Designing an antibody against a Pseudomonas stress-induced protein

An arginine in a loop, positively charged and rich in hydrogen-bond donors, marked this site on a Pseudomonas stress-induced protein. The binder was an antibody Fv, numbered sequentially along each chain. Every structure here was modelled, and every effect on binding was judged by computer, with nothing measured.

Target: MFDLLKPTLYVRVYRNRMLIRELQAQREQDVHASFSTERLLVGQFNEARVALRQAIKLMLRGKWMSMAPTILVQPMEMTEGGLSQVEERIFHELGAGVGGRRVRVHIGDELNDEAVRRQLDGR

Starting design: VH: QVQLVESGGGVVQPGRSLRLSCAASGFTFNEYEMHWVRQAPGKGLEWVAVMVGVISFTDYVDSVKGRFTISRDNSKNTLYLQMNRLRAEDTAVYYCARDEPDIDEDGILDDFYGMDVWGQGTTVTVSS VL: DIQMTQSPSSLSASVGDRVTITCRASQGISNFLGWYQQKPGKAPKRLIYAASTLDSGVPSRFSGSGSGTEFTLTISSVQPEDFVTYYCLQYSALQYTFGGGTKVEIK

Folding the sequences together gives this model.
């Protein structure tokens, strides 16, 4: 795999909003959709999946359509006390559901680009 | 019946700001991608910016990144272009245009059609 | 970004002539190519999308062809109202790019 053909995406999830960073292009996009409920950051899974997939398709349009992205998903809200296994699975499934080749979920502080790459490399 | 009407153009000094408006009627505004395109006097067309549908995705031509901001207010059926730190080379007629989304077999937007309906334009002149 | 090279920049024709205008893309754009007509002082009007699909209400004397990197607009028998300017547009990448334009003038 060539690095310029292997996209890395950092997706921060807020209530009814996702901020998507494409690390190689040094580019961010805000995306809004009605996917949060009062109890769950991602309560309407298909709404989140469709919005995220549409945004990724637009960001990567005409660049490297043959390469599936590596995606780090980070919930930025509603994480008090940590995530249940179900909640963590939902974020993982969100990344996988939009075509992520490798998907990881991060909980904690916002990461810089180097830290994102470390999380996705598994070391 | 489908109509786009731009306003807010004028003559301004370099370094100043202007906000353009584009009023839409005759269609369901929030279902369409919206663009700004400009044309300098005696020159060709230059695409400036896009606002994609309900997810509010945006992109810009490089020469205006960081200076121009596209936005929309769906409750008013209005598209905006906030233009800051204007330069002489921004002098142009500014058009808004709509772009019907193309939906792929998975129900995801592809926007394969290009801009179909244009406004008549508003003129921005930046001169010292 | 994707650059569009449109040629010629101008041409002269008589009513009834066949007119051909070309656009070349700096990379493959499949069929994501439109053709636009602009009359002086007016907004552009779409003639063709998807390289070859005629827009509603556009006369059948207009046709488009090509895919990948090379595209052609043809006017089979040019009419008095056709002596205006034409642009190609790529919409393969999200940053759309127009060709430089072709002015069709009466001979």
């Amino acid at each position: 795999m060539f690095d310029l053909l292997k996209p890395t995406l950092y997706v921060r999830v807020y209530r009814n909003r996702m901020l998507i960073r494409e690390l190689q292009a040094q580019r961010e996009q805000d995306v809004h959709a009605s996917f949060s409920t009062e109890r769950l950051l991602v309560g309407q899974f298909n709404e989140a999946r469709v919005a995220l997939r549409q945004a990724i398709k637009l960001m990567l349009r005409g660049k490297w359509m043959s390469m599936a992205p590596t995606i780090l998903v980070q919930p930025m809200e509603m994480t008090e006390g940590g995530l249940s296994q179900v909640e963590e699975r939902i974020f993982h499934e969100l990344g996988a559901g939009v075509g992520g080749r490798r998907v990881r979920v991060h909980i904690g502080d916002e990461l810089n680009d180097e830290a994102v790459r470390r999380q996705l490399d598994g070391r | 019946q489908v109509q786009l009407v731009e306003s807010g153009g004028g003559v301004v000094q370099p370094g100043r700001s202007l906000r353009l408006s584009c009023a839409a009627s005759g269609f369901t505004f929030n279902e369409y991608e919206m663009h700004w395109v400009r044309q300098a006097p005696g020159k060709g067309l230059e695409w400036v910016a896009v606002m994609v549908g309900v997810i509010s995705f945006t992109d810009y031509v490089d020469s205006v990144k960081g200076r121009f901001t596209i936005s929309r207010d769906n409750s008013k059926n209005t598209l905006y272009l906030q233009m800051n730190r204007l330069r002489a080379e921004d002098t142009a007629v500014y058009y808004c245009a709509r772009d019907e989304p193309d939906i792929d077999e998975d129900g995801i937007l592809d926007d394969f059609y290009g801009m179909d309906v244009w406004g008549q334009g508003t003129t921005v002149t930046v001169s010292s | 970004d994707i650059q569009m090279t449109q040629s010629p920049s101008s041409l002269s024709a008589s009513v009834g002539d066949r007119v051909t205008i070309t656009c070349r893309a700096s990379q493959g754009i499949s069929n994501f190519l439109g053709w636009y007509q602009q009359k002086p002082g007016k907004a552009p009007k779409r003639l063709i999308y998807a390289a070859s699909t005629l827009d509603s209400g556009v006369p059948s004397r207009f046709s488009g062809s090509g895919s990948g990197t090379e595209f052609t607009l043809t006017i089979s028998s040019v009419q008095p109202e056709d002596f205006v300017t034409y642009y190609c547009l790529q919409y393969s990448a999200l940053q759309y790019t127009f060709g430089g334009g072709t002015k069709v003038e009466i001979k």

The starting design was the first template. Design 1 made the heavy-chain swaps T58R and D106Y. Thr58 had made a backbone hydrogen bond to target Gln29, and Asp106 a salt bridge with target Arg53. Predicted affinity was far lower, and no reliable pose emerged. Removing an acid while adding an arginine probably suited this basic surface poorly.

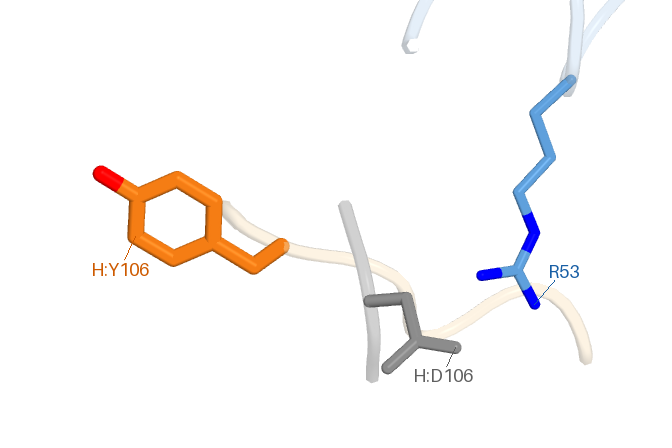
Heavy-chain D106Y is laid onto the template's pose by target Arg53, with the old side chain gray, the new orange and the target blue. Only one of the repeated predictions is pictured each time, with dashes for its possible hydrogen bonds; the text counts only contacts that most of the models share.

Design 2 changed the heavy chain's CDR-H2 loop with I55K, F57L, T58P and D59E. Ile55 had rested against target Val31, Ala51, Gln54 and Ala55, its backbone bonded to His32, and Phe57 against target Gln29, Ala55, Leu58 and Met59. Thr58 had bonded to target Gln29, and Asp59 had paired with target Arg27. It underperformed badly in silico, with an uncertain pose. Lysine may have fitted the nonpolar patch poorly, and proline cannot donate a backbone hydrogen bond.

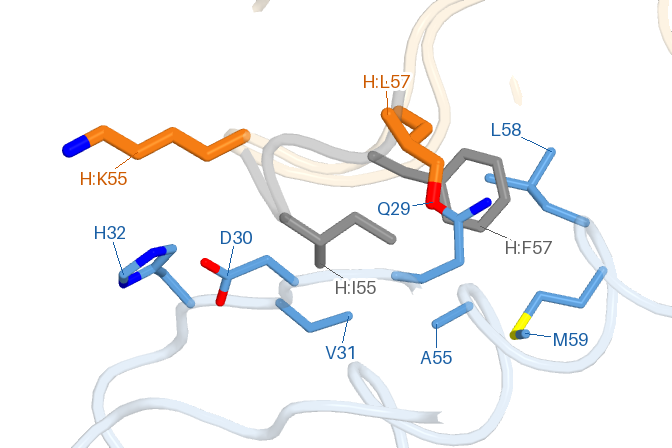
Heavy-chain F57L and I55K appear with target residues including Val31, Leu58 and Met59.

Design 3 carried heavy-chain D104S and D106N, replacing CDR-H3 acids paired with target Lys57 and Arg53, respectively. It scored below the template and could not be placed with confidence. Both replacements were polar but neutral, suggesting that charge mattered.

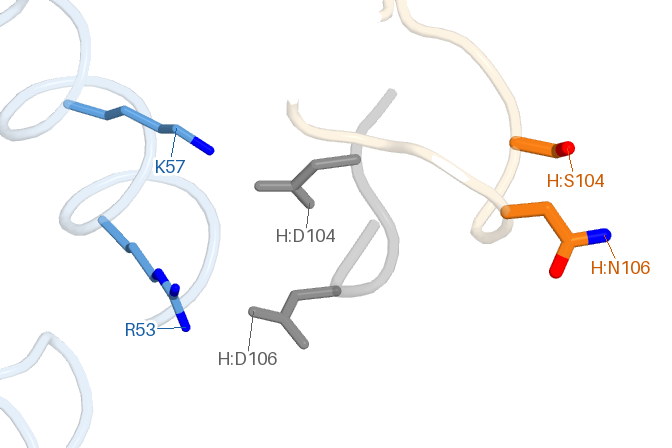
Heavy-chain D106N and D104S are laid onto the template's pose by target Arg53 and Lys57.

Design 4 combined heavy-chain I55F, F57L, D104Q and D110G. Ile55 and Phe57 had covered the nonpolar patch around target Ala55, and both acids had paired with target Lys57. Predicted affinity fell steeply. Without a dependable pose, altered packing and lost charge both remained possible causes.

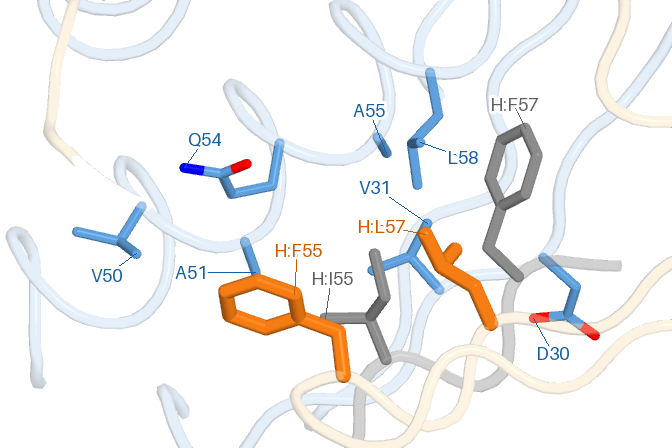
Heavy-chain I55F and F57L appear with target residues including Val31, Ala55 and Leu58.

Design 5 introduced heavy-chain D99E and light-chain Q95P, at CDR3 positions with no steady target contact. It outperformed the template in silico. In a shifted pose, Glu99 formed a salt bridge with target Arg61, plausibly through its longer reach, while Pro95 grazed target Arg27. Heavy-chain Glu33 also paired with Arg61, and the heavy-chain Tyr60 backbone bonded to Arg27. Heavy-chain Ile55 left target Val31, Ala51 and Ala55 for Leu58. Both swaps were carried into the new template.

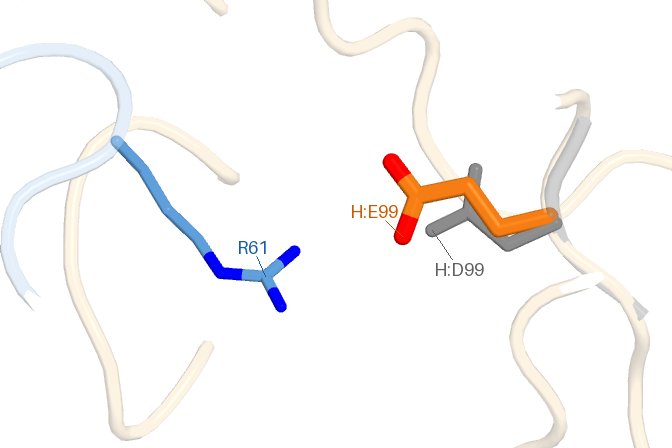
Heavy-chain D99E appears by target Arg61, with the old binder laid onto the new pose.

Design 6 altered CDR-H3 with heavy-chain I103K, L109P, D111Y and F112W. In this template Ile103 and Asp111 had no steady partners, Leu109 touched target Leu58, and Phe112 lay against target Leu58 and Arg61. Predicted affinity was higher. Trp112 reached target Lys57 as well, Tyr111 met target Met65, Pro109 kept Leu58, and Lys103 made no steady contact. Light-chain Pro95 settled against target Arg27. The added aromatic surface probably helped, though no swap was tested alone. This design became the template.

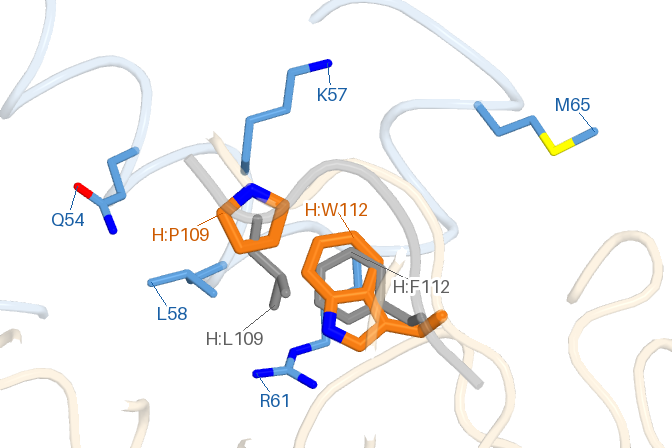
Heavy-chain F112W and L109P appear with target Gln54, Lys57, Leu58, Arg61 and Met65.

Design 7 made light-chain F32S and P95E. Phe32, in CDR-L1, had covered target Gly62 and Met65, and Pro95 had leaned on target Arg27. It underperformed in silico. Neither replacement held a contact, even though glutamate could in principle pair with arginine. The pose moved, separating heavy-chain Glu33 from target Arg61 and heavy-chain Tyr60 and Asp62 from Arg27. Lost nonpolar packing was a likely cause.

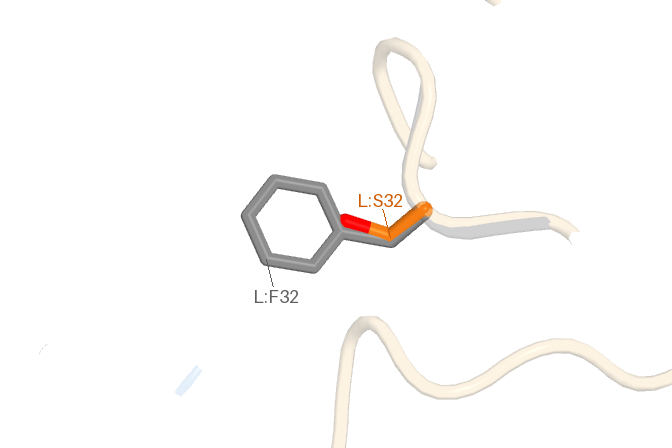
Light-chain F32S appears with the old binder laid onto the new pose and no target residue near enough to draw.

Design 8 joined heavy-chain V50A and T58F to light-chain F32Y and L94R. Val50 had brushed target Arg61, Leu94 had lain against it, Thr58 had bonded to target Gln29, and Phe32 had covered target Gly62 and Met65. It scored far below the template. Phe58 kept the backbone bond, but Ala50 and Tyr32 lacked steady contacts in a shifted pose. Arg94 put positive charge beside Arg61, and repulsion may have helped break that residue's bridge to heavy-chain Glu33.

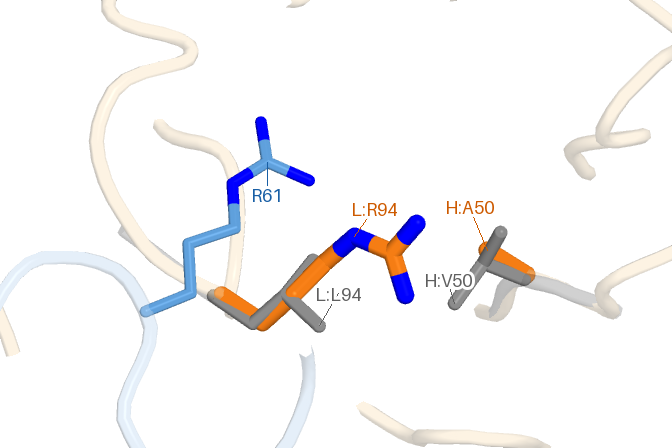
Light-chain L94R and heavy-chain V50A appear by target Arg61, with the old binder laid onto the new pose.

Design 9 carried heavy-chain F57W, I108V and W112F with light-chain L94Y. Phe57 had touched target Gln29, Leu58 and Met59; Ile108, target Arg53, Gln54 and Lys57; Trp112, target Lys57, Leu58 and Arg61; and Leu94, Arg61. Predicted affinity was much lower, and the pose changed. Trp57 kept the same partners and Tyr94 added a hydrogen bond to Arg61, but Val108 retained only Gln54 and Phe112 only Arg61. The smaller side chains probably covered too little of the helix.

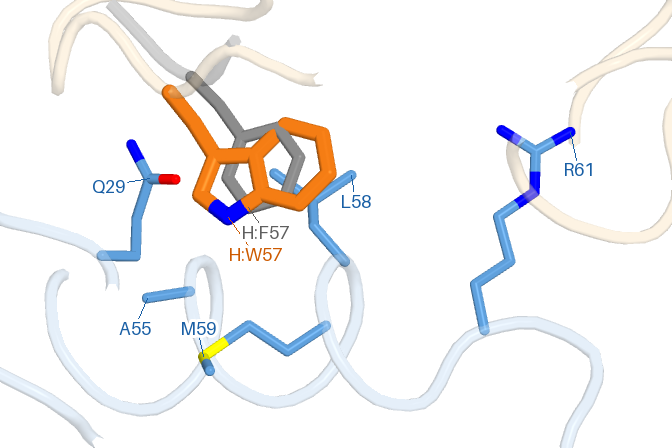
Heavy-chain F57W appears with target Gln29, Ala55, Leu58, Met59 and Arg61.

Design 10 made heavy-chain V50P and F57I, replacing the valine that skimmed target Arg61 and the ring over target Gln29, Leu58 and Met59. In silico it underperformed by a wide margin. Pro50 had no steady partner, Ile57 reached only Leu58, and the binder shifted, losing polar links to target Arg27, Gln29 and Arg61. Isoleucine perhaps lacked the ring's breadth, and proline may have distorted its strand.

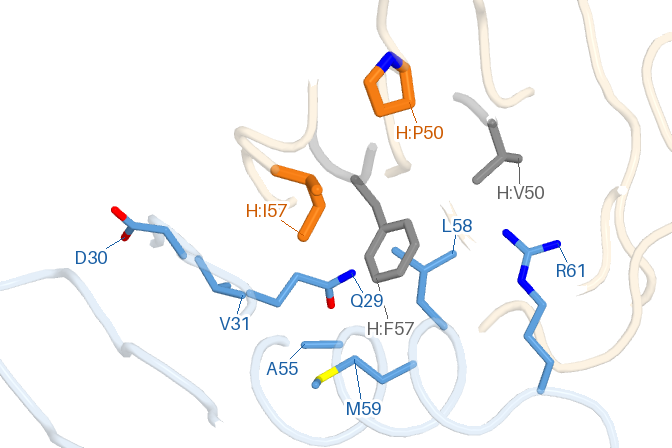
Heavy-chain F57I and V50P appear with target residues including Gln29, Leu58, Met59 and Arg61.

Design 11 revisited those positions and their contacts with heavy-chain V50L and F57R. It scored far below the template. Leu50 still only skimmed target Arg61, while Arg57 left the ring's partners for target Val31. Heavy-chain Asp104 and Asp110 gained bridges to target Lys57, which apparently could not offset the lost packing.

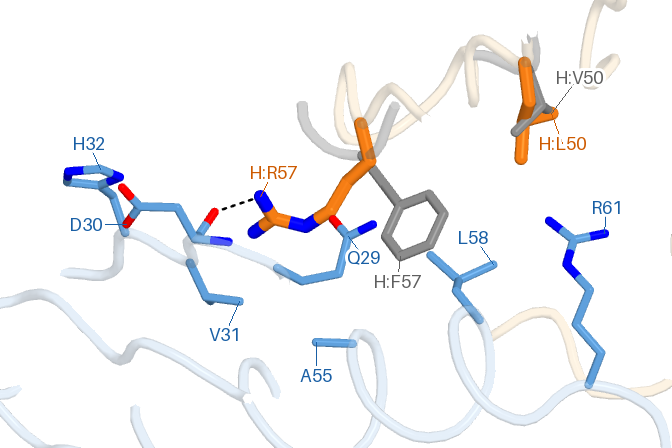
Heavy-chain F57R and V50L appear with target residues including Gln29, Val31, Leu58 and Arg61.

Design 12 paired heavy-chain I108K with light-chain L94Y. Ile108 had lain along target Arg53, Gln54 and Lys57, and Leu94 against target Arg61. Predicted affinity dropped sharply. Lys108 found no steady contact, plausibly repelled by the basic helix. Tyr94 again hydrogen-bonded to Arg61, but the pose moved and heavy-chain Glu33 lost that arginine, as in design 9, so the tyrosine may have shared the blame.

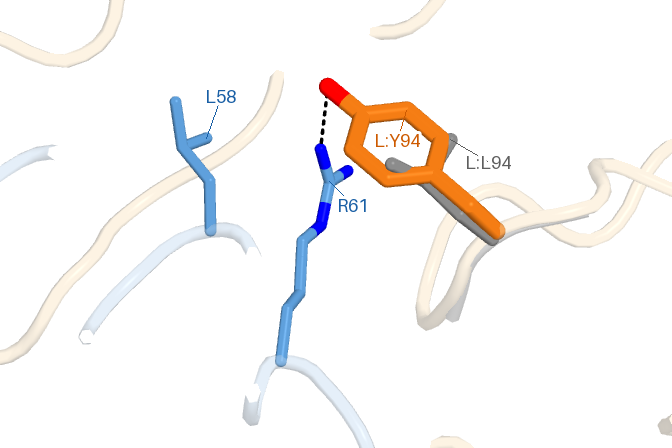
Light-chain L94Y appears by target Leu58 and Arg61, with the old binder laid onto the new pose.

Design 13 made heavy-chain D59A and light-chain G28K. Asp59 had lain against target Arg27 in a salt bridge, and Gly28 had no steady contact. It scored about level with the template, which was retained. Neither new residue engaged the target, but light-chain Asp1 paired with Arg27, perhaps compensating.

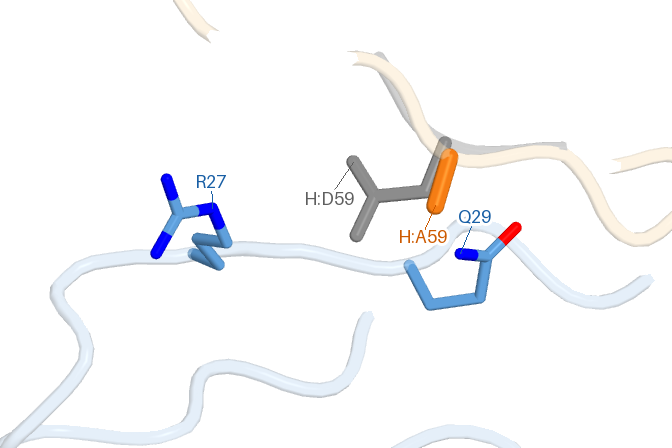
Heavy-chain D59A appears with target Arg27 and Gln29.

Design 14 combined heavy-chain W112F and light-chain F32D. Trp112 had spanned target Lys57, Leu58 and Arg61, and Phe32 had covered target Gly62 and Met65. Predicted affinity was far lower. Phe112 held only Arg61, Asp32 held nothing steadily, and heavy-chain Glu99 lost its bridge to Arg61. Reduced aromatic cover probably loosened the interface.

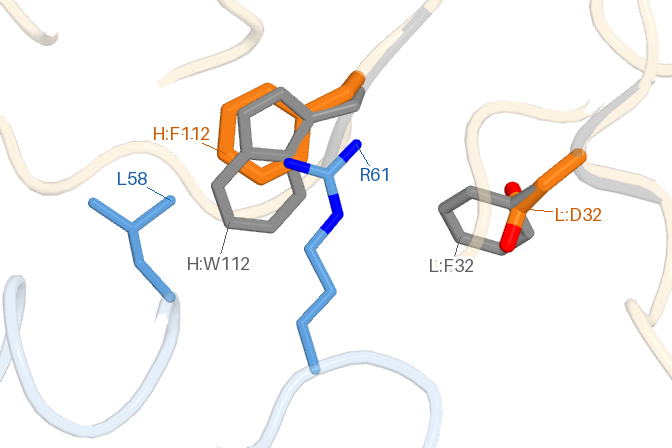
Heavy-chain W112F and light-chain F32D appear by target Leu58 and Arg61, with the old binder laid onto the new pose.

Design 6 was the best overall, carrying heavy-chain D99E, I103K, L109P, D111Y and F112W with light-chain Q95P. Its predicted affinity was far higher than the starting design's, and its interface was modelled with moderate confidence.

Final design: VH: QVQLVESGGGVVQPGRSLRLSCAASGFTFNEYEMHWVRQAPGKGLEWVAVMVGVISFTDYVDSVKGRFTISRDNSKNTLYLQMNRLRAEDTAVYYCAREEPDKDEDGIPDYWYGMDVWGQGTTVTVSS VL: DIQMTQSPSSLSASVGDRVTITCRASQGISNFLGWYQQKPGKAPKRLIYAASTLDSGVPSRFSGSGSGTEFTLTISSVQPEDFVTYYCLQYSALPYTFGGGTKVEIK

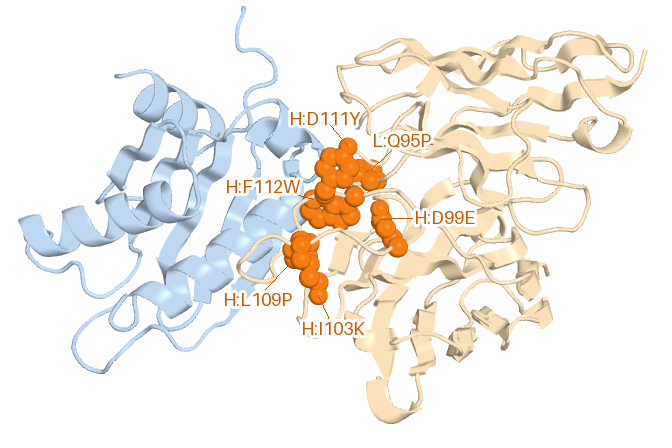
The final complex shows the target in pale blue, the binder in pale orange and the changed side chains as orange spheres.

Since the swaps came in groups, each position's role remained an inference. The predictions favored acids at heavy-chain 33 and 99 around target Arg61, with light-chain Leu94 alongside. They also favored acids near target Arg53 and Arg27, supplied by heavy-chain Asp104 and Asp62, while heavy-chain Asp59 seemed replaceable. Target Leu58 and its helix called for broad nonpolar cover from heavy-chain Phe57, Ile108 and Trp112, and target Met65 for the rings of light-chain Phe32 and heavy-chain Tyr111. The predictions disfavored shrinking those packing residues, making them polar, or placing positive charge against the target's arginines and lysines.